User: The target is a bacterial ChrR cupin-like domain-containing protein, possibly just one domain of it, with this sequence: MNKVNCMYPESLDWKAVDEGVEMAILRFEPGEVRALLRFAQGKGYPRHRHPEGEEVFVIDGIYEDMGVSYGPGSYLYYPPNSDHAPTSPTGCTILVISPVSPIKI

The starting binder is an antibody Fv with these VH and VL chains: VH: QVQLVQSGGGLVQPGGSLRVSCAASGFTEPSPMDDWVRQAPGKGFEWVGRSGDFEKVITTEYAASVRGRFTISRHTSEDLLYLELNTVKTEDTAVYFCARWAYVEDSSGRKSYFLGIWGQGTMVTVSS VL: DIQMTQSPSSVSASVGDRVIITCRASQGISNKLAWYQQKPGRAPRLLIYDASKLLSGVPSRFSGRGSGTEFTLTINSLQPEDFATYYCQQYYETPLTFGGGTKVEIK

Co-folded model of the target and the binder:
């Protein structure tokens, strides 16, 4: 078995990507991105488009998008060219899986 | 016509510093990732490191042989890539290449990624 | 780190010959294997990606095969412009690693 690659919680490098929104890259390879995003209470990510789609898994808190609230354990698949402006009324942490960077619109 | 145009380099004494630059031009789509690779005279290739940009979060990764001594950086808006060599050793003597990940898309929309676009190379000579 | 073992280290050949170059990975790398051509004083030129896919603009006399740990580059009917050094390179994981090279020389 090839070696397991591990990102320990204390080694995560959290960077601000918008007001009240932080990102920690877990994996970044050609055509493959996994990252954690955390939203402060009441904050959201500005409207953006995912040219090749996006998957979201809610780890903690409430993730809100298009008027629907999603709690921990929720899995969302956004097809290519989806656009949205998600928010978090409680603050949240989500896992994001995307092949490429989103495009702010 | 896409290209990576390199500059900098030259002669440096052991323990010294210098910078190699790489300017990208002609690219119409974002490239999330670029690598540095070196080739010692008459030898094969050694990967030096990588720089990535996701949501303006810059990531870097280094080969063990250069970690702590070399710094990879980029100026994303001008599509400039930098490799700073510090505390250089004679074994750092090599031609340094910047290389950019590219892709092709098949009829089903799946992308295959590869390290396909290379700068011309910049010679760095570490000599007393 | 994944070690790439390339053979032969050199081959003397004539125009029109078939040349076969072999590359072996120390562990499985799926199809994440590239082949490059390099001429003296020049940057490497990508020929093959994903083990067997020919980059647009590369002549069809070049072909690649293999998966896992064993890979080959074949040059069918060698041309004068094919005298160069060839390298395999894995991109399954970092550090990216290269074979030691195969110098194809005129007989």
């Amino acid at each position: 078995m090839n070696k397991v690659n591990c990102m320990y919680p204390e080694s995560l490098d959290w960077k601000a990507v918008d007001e009240g929104v932080e990102m920690a890259i877990l994996r970044f390879e050609p055509g493959e991105v996994r990252a954690l995003l955390r939203f402060a209470q009441g904050k959201g990510y500005p409207r953006h488009r995912h040219p090749e789609g996006e998957e979201v898994f809610v780890i903690d808190g409430i993730y809100e998008d298009m008027g629907v609230s999603y709690g921990p354990g929720s899995y969302l698949y956004y097809p290519p060219n989806s656009d949205h402006a998600p928010t978090s009324p409680t603050g949240c942490t989500i896992l994001v899986i995307s092949p490429v960077s989103p495009i702010k619109i | 016509q896409v290209q990576l145009v390199q500059s900098g380099g030259g002669l440096v004494q052991p323990g010294g510093s210098l910078r190699v630059s790489c300017a990208a031009s002609g690219f119409t789509e974002p490239s999330p990732m670029d690598d540095w690779v070196r080739q010692a005279p008459g030898k094969g290739f050694e990967w030096v490191g990588r720089s990535g940009d996701f949501e303006k979060v810059i990531t870097t990764e280094y080969a063990a042989s250069v970690r702590g001594r070399f710094t990879i950086s980029r100026h994303t808006s001008e599509d400039l890539l930098y490799l700073e060599l510090n505390t250089v050793k004679t074994e750092d003597t090599a031609v340094y290449f910047c290389a950019r990940w590219a892709y092709v898309e098949d009829s089903s929309g799946r992308k295959s990624y590869f390290l396909g676009i290379w700068g011309q190379g910049t010679m760095v000579t570490v000599s007393s | 780190d994944i070690q790439m073992t390339q053979s032969p280290s050199s081959v003397s050949a004539s125009v029109g010959d078939r040349v076969i170059i072999t590359c072996r990975a120390s562990q499985g790398i799926s199809n994440k294997l590239a082949w490059y051509q390099q001429k003296p004083g020049r940057a490497p030129r990508l020929l093959i990606y994903d083990a067997s896919k020919l980059l647009s603009g590369v002549p069809s006399r070049f072909s690649g095969r293999g998966s896992g740990t064993e890979f080959t580059l074949t040059i069918n009917s060698l041309q004068p412009e094919d005298f160069a050094t060839y390298y395999c390179q894995q991109y399954y994981e970092t550090p990216l690693t290269f074979g030691g090279g195969t110098k194809v020389e005129i007989k």

Where does it sit on the target?

Reply: In the starting model, VH CDR-H2 covers a hydrophobic patch around target Met23, Ile25, Phe28 and Val33 and reaches the target's Val100 to Pro102 loop. CDR-H1 and CDR-H3 meet the target's Phe28 to Gly31 stretch. VH Arg50 and Lys111 form salt bridges with target Glu29 and Glu52 respectively, while VL Gln27 hydrogen-bonds to target Asn2. Numbering runs sequentially along each chain.

All structures here are modelled, and every effect on binding is a computed judgement of the interface, not a measurement. Each variant is compared with the working design, the best one so far.

User: What does VH V57L do?

Reply: The predicted effect is strongly negative, so the starting Fv remains the working design. Val57, in CDR-H2, rests against target Lys15. With leucine, the model finds no reliable placement for the antibody, so there are no new contacts to interpret. Valine's compact, beta-branched shape may suit this loop better.

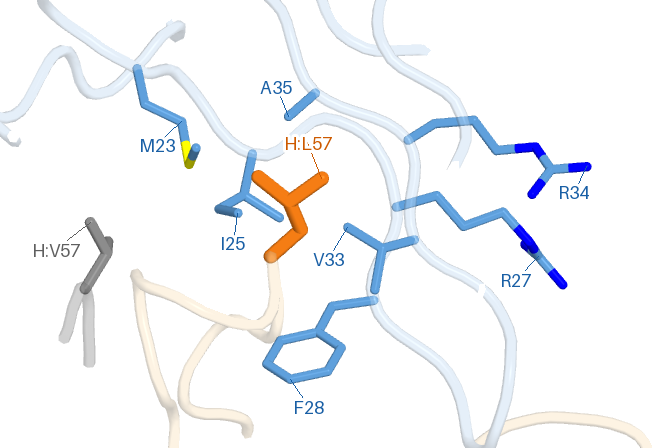
VH V57L, with the variant overlaid on the earlier pose, showing the old side chain in gray, the new in orange, and target residues including Met23, Ile25 and Phe28 in blue. Throughout, dashed lines are the polar contacts of just the one model drawn; the description keeps to bonds found in a majority of the models.

User: What about VH D53L?

Reply: Its predicted effect is positive, and it enters the working design. Asp53, in CDR-H2, only grazes target Phe28 and Ser101, and leucine grazes just Phe28. Nearby, VH Ser31 gains a hydrogen bond to the backbone of target Ser101 and VH Val57 reaches target Met23, although VH Pro32 and Phe54 lose some packing. The benefit is probably indirect, perhaps from removing a negative charge beside a hydrophobic patch.

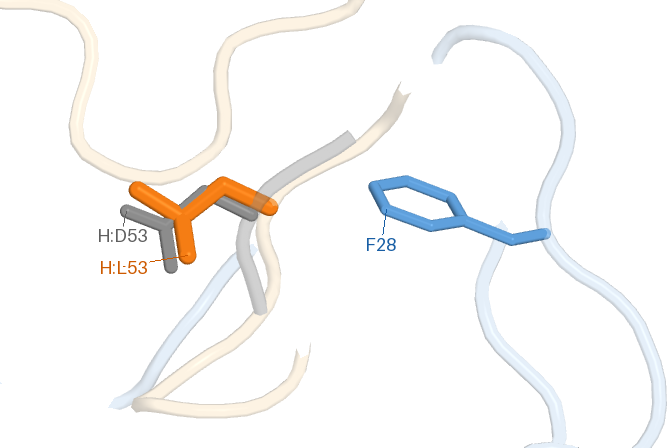
VH D53L beside target Phe28.

User: How does VH G52Q fare?

Reply: It has a negative predicted effect and is dropped. Gly52 in CDR-H2 hardly reaches target Phe28, whereas glutamine packs against it. However, VH Arg50 loses its salt bridge to target Glu29, and VH Val57 loses contact with target Ile25. Adding a side chain here seems to displace useful neighbours.

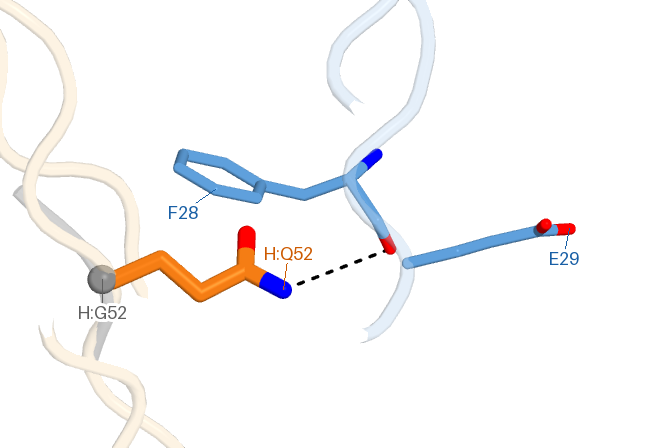
VH G52Q with target Phe28 and Glu29.

User: And VH E105Y?

Reply: The predicted effect is neutral, so Glu105 stays. This CDR-H3 residue has no consistent contact with the target, and tyrosine merely brushes target Glu52. The position is probably too peripheral for the ring to contribute.

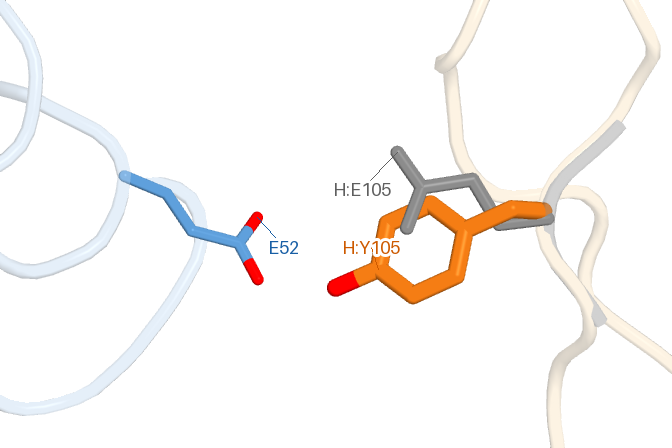
VH E105Y near target Glu52.

User: What happens with VH T59I?

Reply: The effect is predicted to be negative, and Thr59 is kept. Both side chains lie against target Ile25 and Phe28, so the more hydrophobic isoleucine finds no new partner for CDR-H2. The variant also brings VH Glu61 close to target Glu29, and repulsion between these acids may account for the loss.

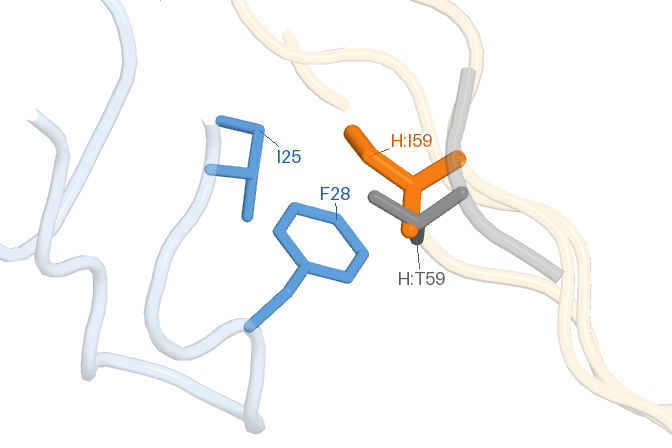
VH T59I against target Ile25 and Phe28.

User: What does VH E55Y do?

Reply: This replacement has a positive predicted effect and joins Leu53 in the working design. Glu55, in CDR-H2, packs against target Met23 and Pro102, hydrogen-bonds to target Tyr45 and makes a backbone hydrogen bond with target Ser101. Tyrosine keeps that packing and the backbone bond, adds packing with target Val17 and Tyr45, and hydrogen-bonds to target Glu54 instead of Tyr45. An aromatic ring plausibly fills this largely nonpolar space better than an acid.

CDR-H1 shifts too. VH Glu29 forms a salt bridge with target Arg49 and VH Pro30 settles against target Pro51 and Ser101, while VH Ser31 gives up its hydrogen bond.

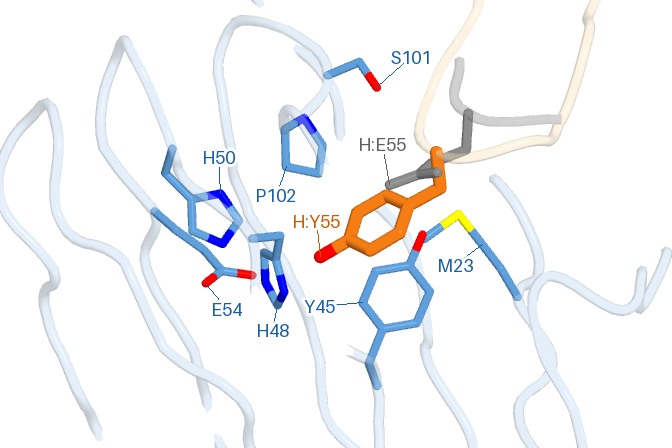
VH E55Y among target residues including Met23, Tyr45, Glu54, Ser101 and Pro102.

User: How about VH M33F?

Reply: A large negative effect is predicted, so Met33 stays. This CDR-H1 methionine lies along target Phe28, Glu29 and Pro30. Phenylalanine keeps those contacts and adds target Val33, but VH Pro30 comes away from target Pro51 and Ser101, and VH Pro32 from target Pro30. The rigid ring may push the loop out of place where flexible methionine adapts.

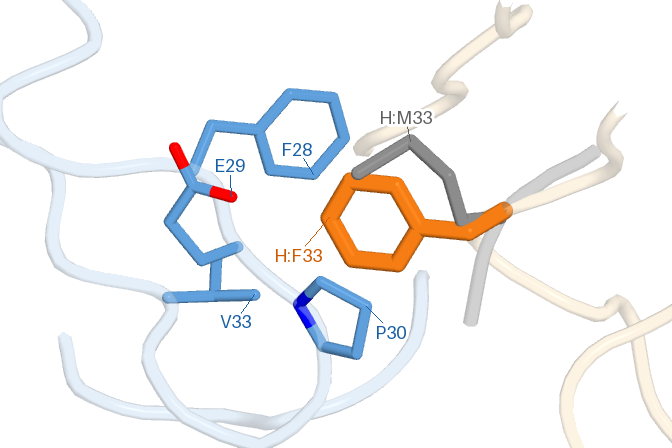
VH M33F with target Phe28, Glu29, Pro30 and Val33.

User: And VH F54W?

Reply: The predicted effect is negative, and the working design is unchanged. Phe54 sits deep in the patch under CDR-H2, touching target Met23, Ile25, Phe28, Val33, Ala35, Val96, Ser98, Val100 and Ser101. Tryptophan picks up target Pro102 but loses Ala35, Val96 and Ser98, suggesting that it is too broad to sink as far. VH Glu29 and Pro30 also lose the contacts that came with Tyr55.

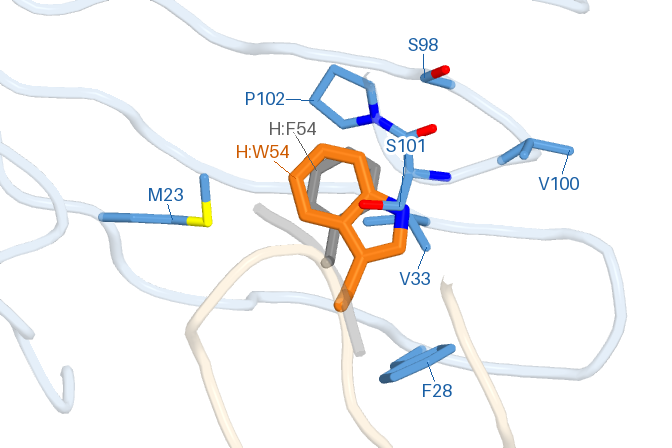
VH F54W among target residues including Met23, Phe28, Val33 and Ser98.

User: What comes of VH S31R?

Reply: Essentially no effect is predicted, and Ser31 is retained. Either residue at this CDR-H1 position only skims target Val100. VH Arg50 loses its contacts with target Glu29 and Pro30 without an evident cost, which the contacts alone do not explain.

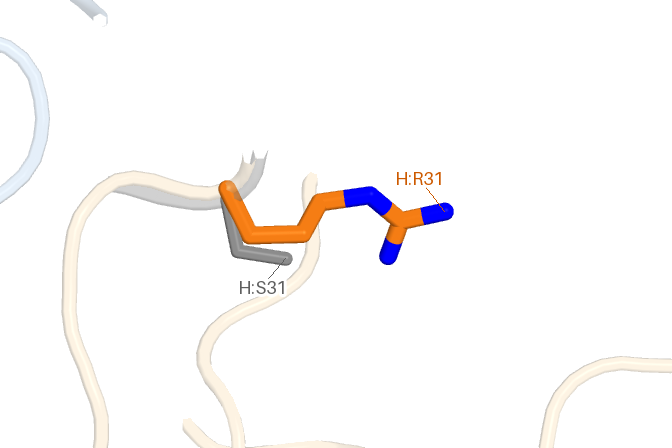
VH S31R, with no target residue close enough to be drawn.

User: What about VH L53W?

Reply: Here the predicted effect is negative, so the variant is set aside. Like leucine, tryptophan makes only glancing contact with target Phe28 and Ser101. CDR-H1 rearranges: VH Pro30 trades its packing on target Pro51 and Ser101 for a backbone hydrogen bond to Ser101, VH Ser31 meets target Val100, and the salt bridge from VH Glu29 to target Arg49 breaks. The bulky ring may disturb its surroundings while gaining nothing itself.

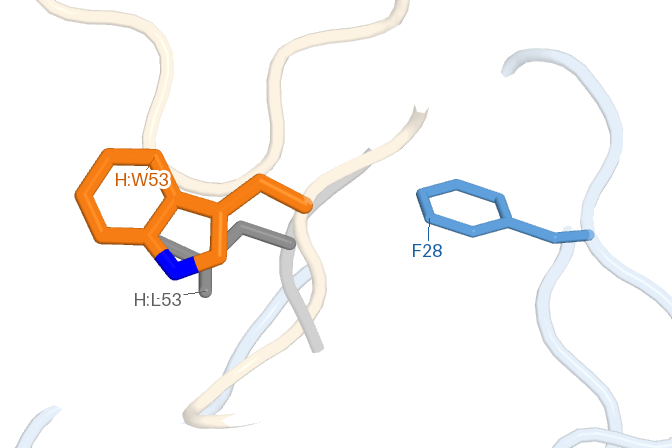
VH L53W beside target Phe28.

User: How does VH P30E turn out?

Reply: It is predicted to have a negative effect and is not carried forward. VH Pro30, in CDR-H1, packs against target Pro51, Ser101 and Ile103, whereas glutamate scarcely touches Ser101 and Ile103. VH Pro32 and Glu29 lose contacts as well. Proline likely provides both a nonpolar surface and a fixed bend in the loop.

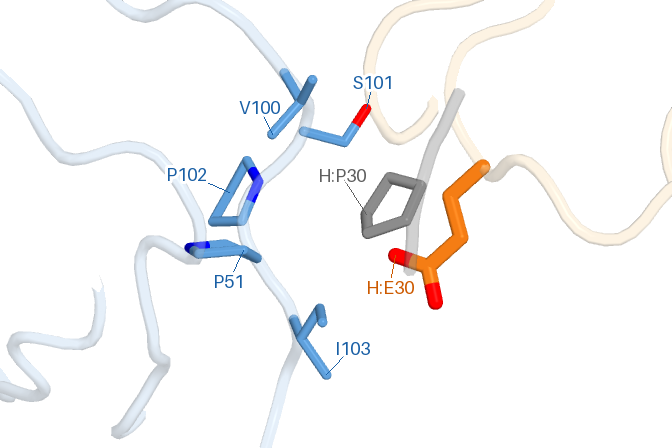
VH P30E with target residues including Pro51, Ser101 and Ile103.

User: And VH P32V?

Reply: The prediction is a negative effect, so Pro32 stays. This CDR-H1 proline rests on target Pro30 and Val100, but valine only brushes target Phe28. VH Glu29, Pro30 and Arg50 also shed contacts. Since valine is similar in size and also nonpolar, proline's backbone constraint is probably what matters.

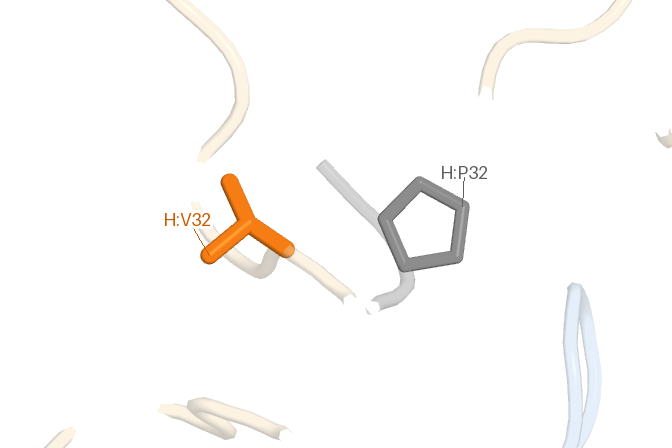
VH P32V, with the old binder overlaid on the new pose and no target residue close enough to be drawn.

User: What does VH L53R do?

Reply: The predicted effect is positive, and Arg53 replaces leucine in the working design, alongside Tyr55. Arginine also just grazes target Phe28 and Ser101, and VH Phe54 regains target Pro102. Other changes look unfavourable: VH Glu29 leaves target Arg49 and approaches the like-charged target Glu52, VH Pro30 loses target Pro51, and VH Tyr55 loses its bond to target Glu54.

The contacts therefore do not explain the gain. A flexible, positive side chain may suit this acid-rich target, which would fit leucine outdoing aspartate and rigid tryptophan falling short of leucine.

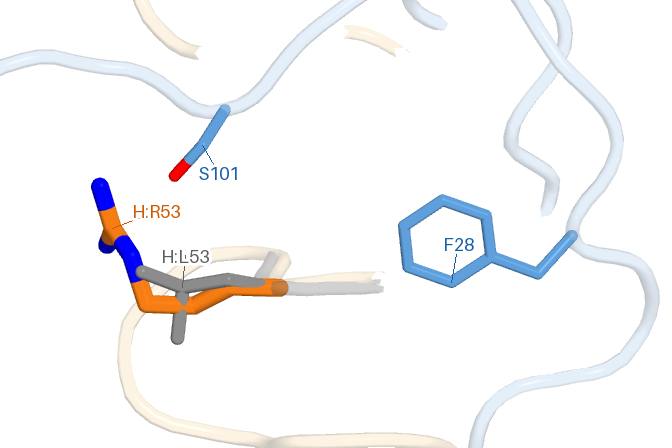
VH L53R near target Phe28 and Ser101.

User: How about VH V57G?

Reply: Its predicted effect is sharply negative, and Val57 remains. Valine now packs against target Lys15 and Met23, while glycine keeps no stable contact. VH Tyr55 and Lys56 find additional partners, including a salt bridge from Lys56 to target Asp18, but VH Pro30 and Arg50 lose packing. Glycine probably loosens CDR-H2 as well as removing a hydrophobic contact. Together with the leucine result, this suggests a narrow tolerance for size and shape.

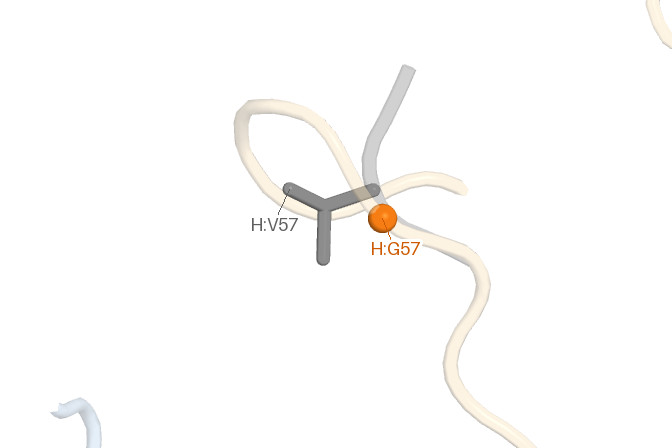
VH V57G, with the old binder overlaid on the new pose and no target residue close enough to be drawn.

User: What happens with VH Y55H?

Reply: A strongly negative effect is predicted, so Tyr55 stays. Histidine keeps the packing with target Met23, Tyr45 and Pro102 and the backbone bond with target Ser101, and it hydrogen-bonds to Tyr45, but it no longer reaches target Val17. Its contacts resemble those of the original glutamate. A smaller, more polar ring probably fills the space less well, though the contacts only partly explain so large a drop.

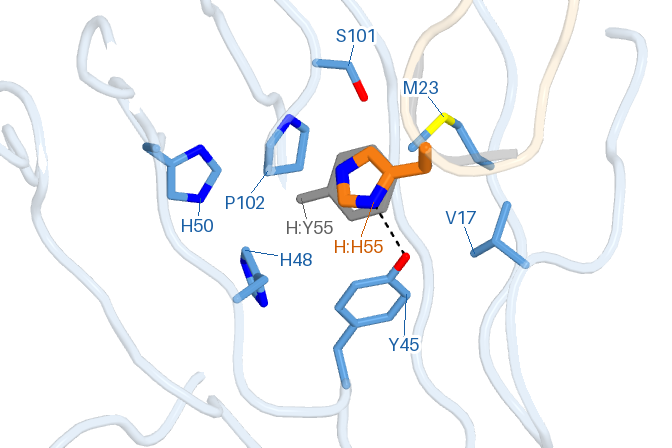
VH Y55H among target residues including Val17, Met23, Tyr45, Ser101 and Pro102.

User: Which design comes out best overall?

Reply: It is the one carrying VH D53R, reached by way of leucine, and VH E55Y, with VL unchanged. Its predicted binding is far better than the starting Fv's, and its interface is modelled with confidence.

Its sequences are: VH: QVQLVQSGGGLVQPGGSLRVSCAASGFTEPSPMDDWVRQAPGKGFEWVGRSGRFYKVITTEYAASVRGRFTISRHTSEDLLYLELNTVKTEDTAVYFCARWAYVEDSSGRKSYFLGIWGQGTMVTVSS VL: DIQMTQSPSSVSASVGDRVIITCRASQGISNKLAWYQQKPGRAPRLLIYDASKLLSGVPSRFSGRGSGTEFTLTINSLQPEDFATYYCQQYYETPLTFGGGTKVEIK

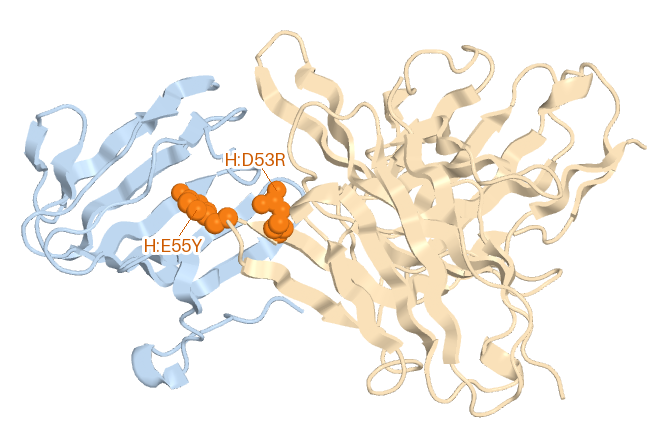
The whole final complex, with the target in pale blue, the binder in pale orange and the side chains that differ from the start as orange spheres.

User: So what does this target want from a binder?

Reply: The predictions favor a closely fitted hydrophobic core built on CDR-H2. VH Phe54 fills the patch around target Met23, Ile25, Phe28 and Val33, and VH Tyr55 spans target Val17, Tyr45 and Pro102. Compact VH Val57 and Thr59 flank them, with glycine leaving room at VH 52 and arginine preferred at VH 53.

In CDR-H1, they favor prolines at VH 30 and 32 and flexible methionine at VH 33. VH Arg50 and Lys111 pair with target Glu29 and Glu52 in the final model, though neither is varied here. VH 31 and 105 tolerate the replacements tried but gain nothing from them.

The predictions argue against extra bulk at VH 33, 52, 54, 57 and 59, glycine at VH 57, tryptophan at VH 53, histidine at VH 55, and acids at VH 30, 53 and 55. Above all, they caution against a larger side chain that gains a contact of its own while pulling its neighbours off the target.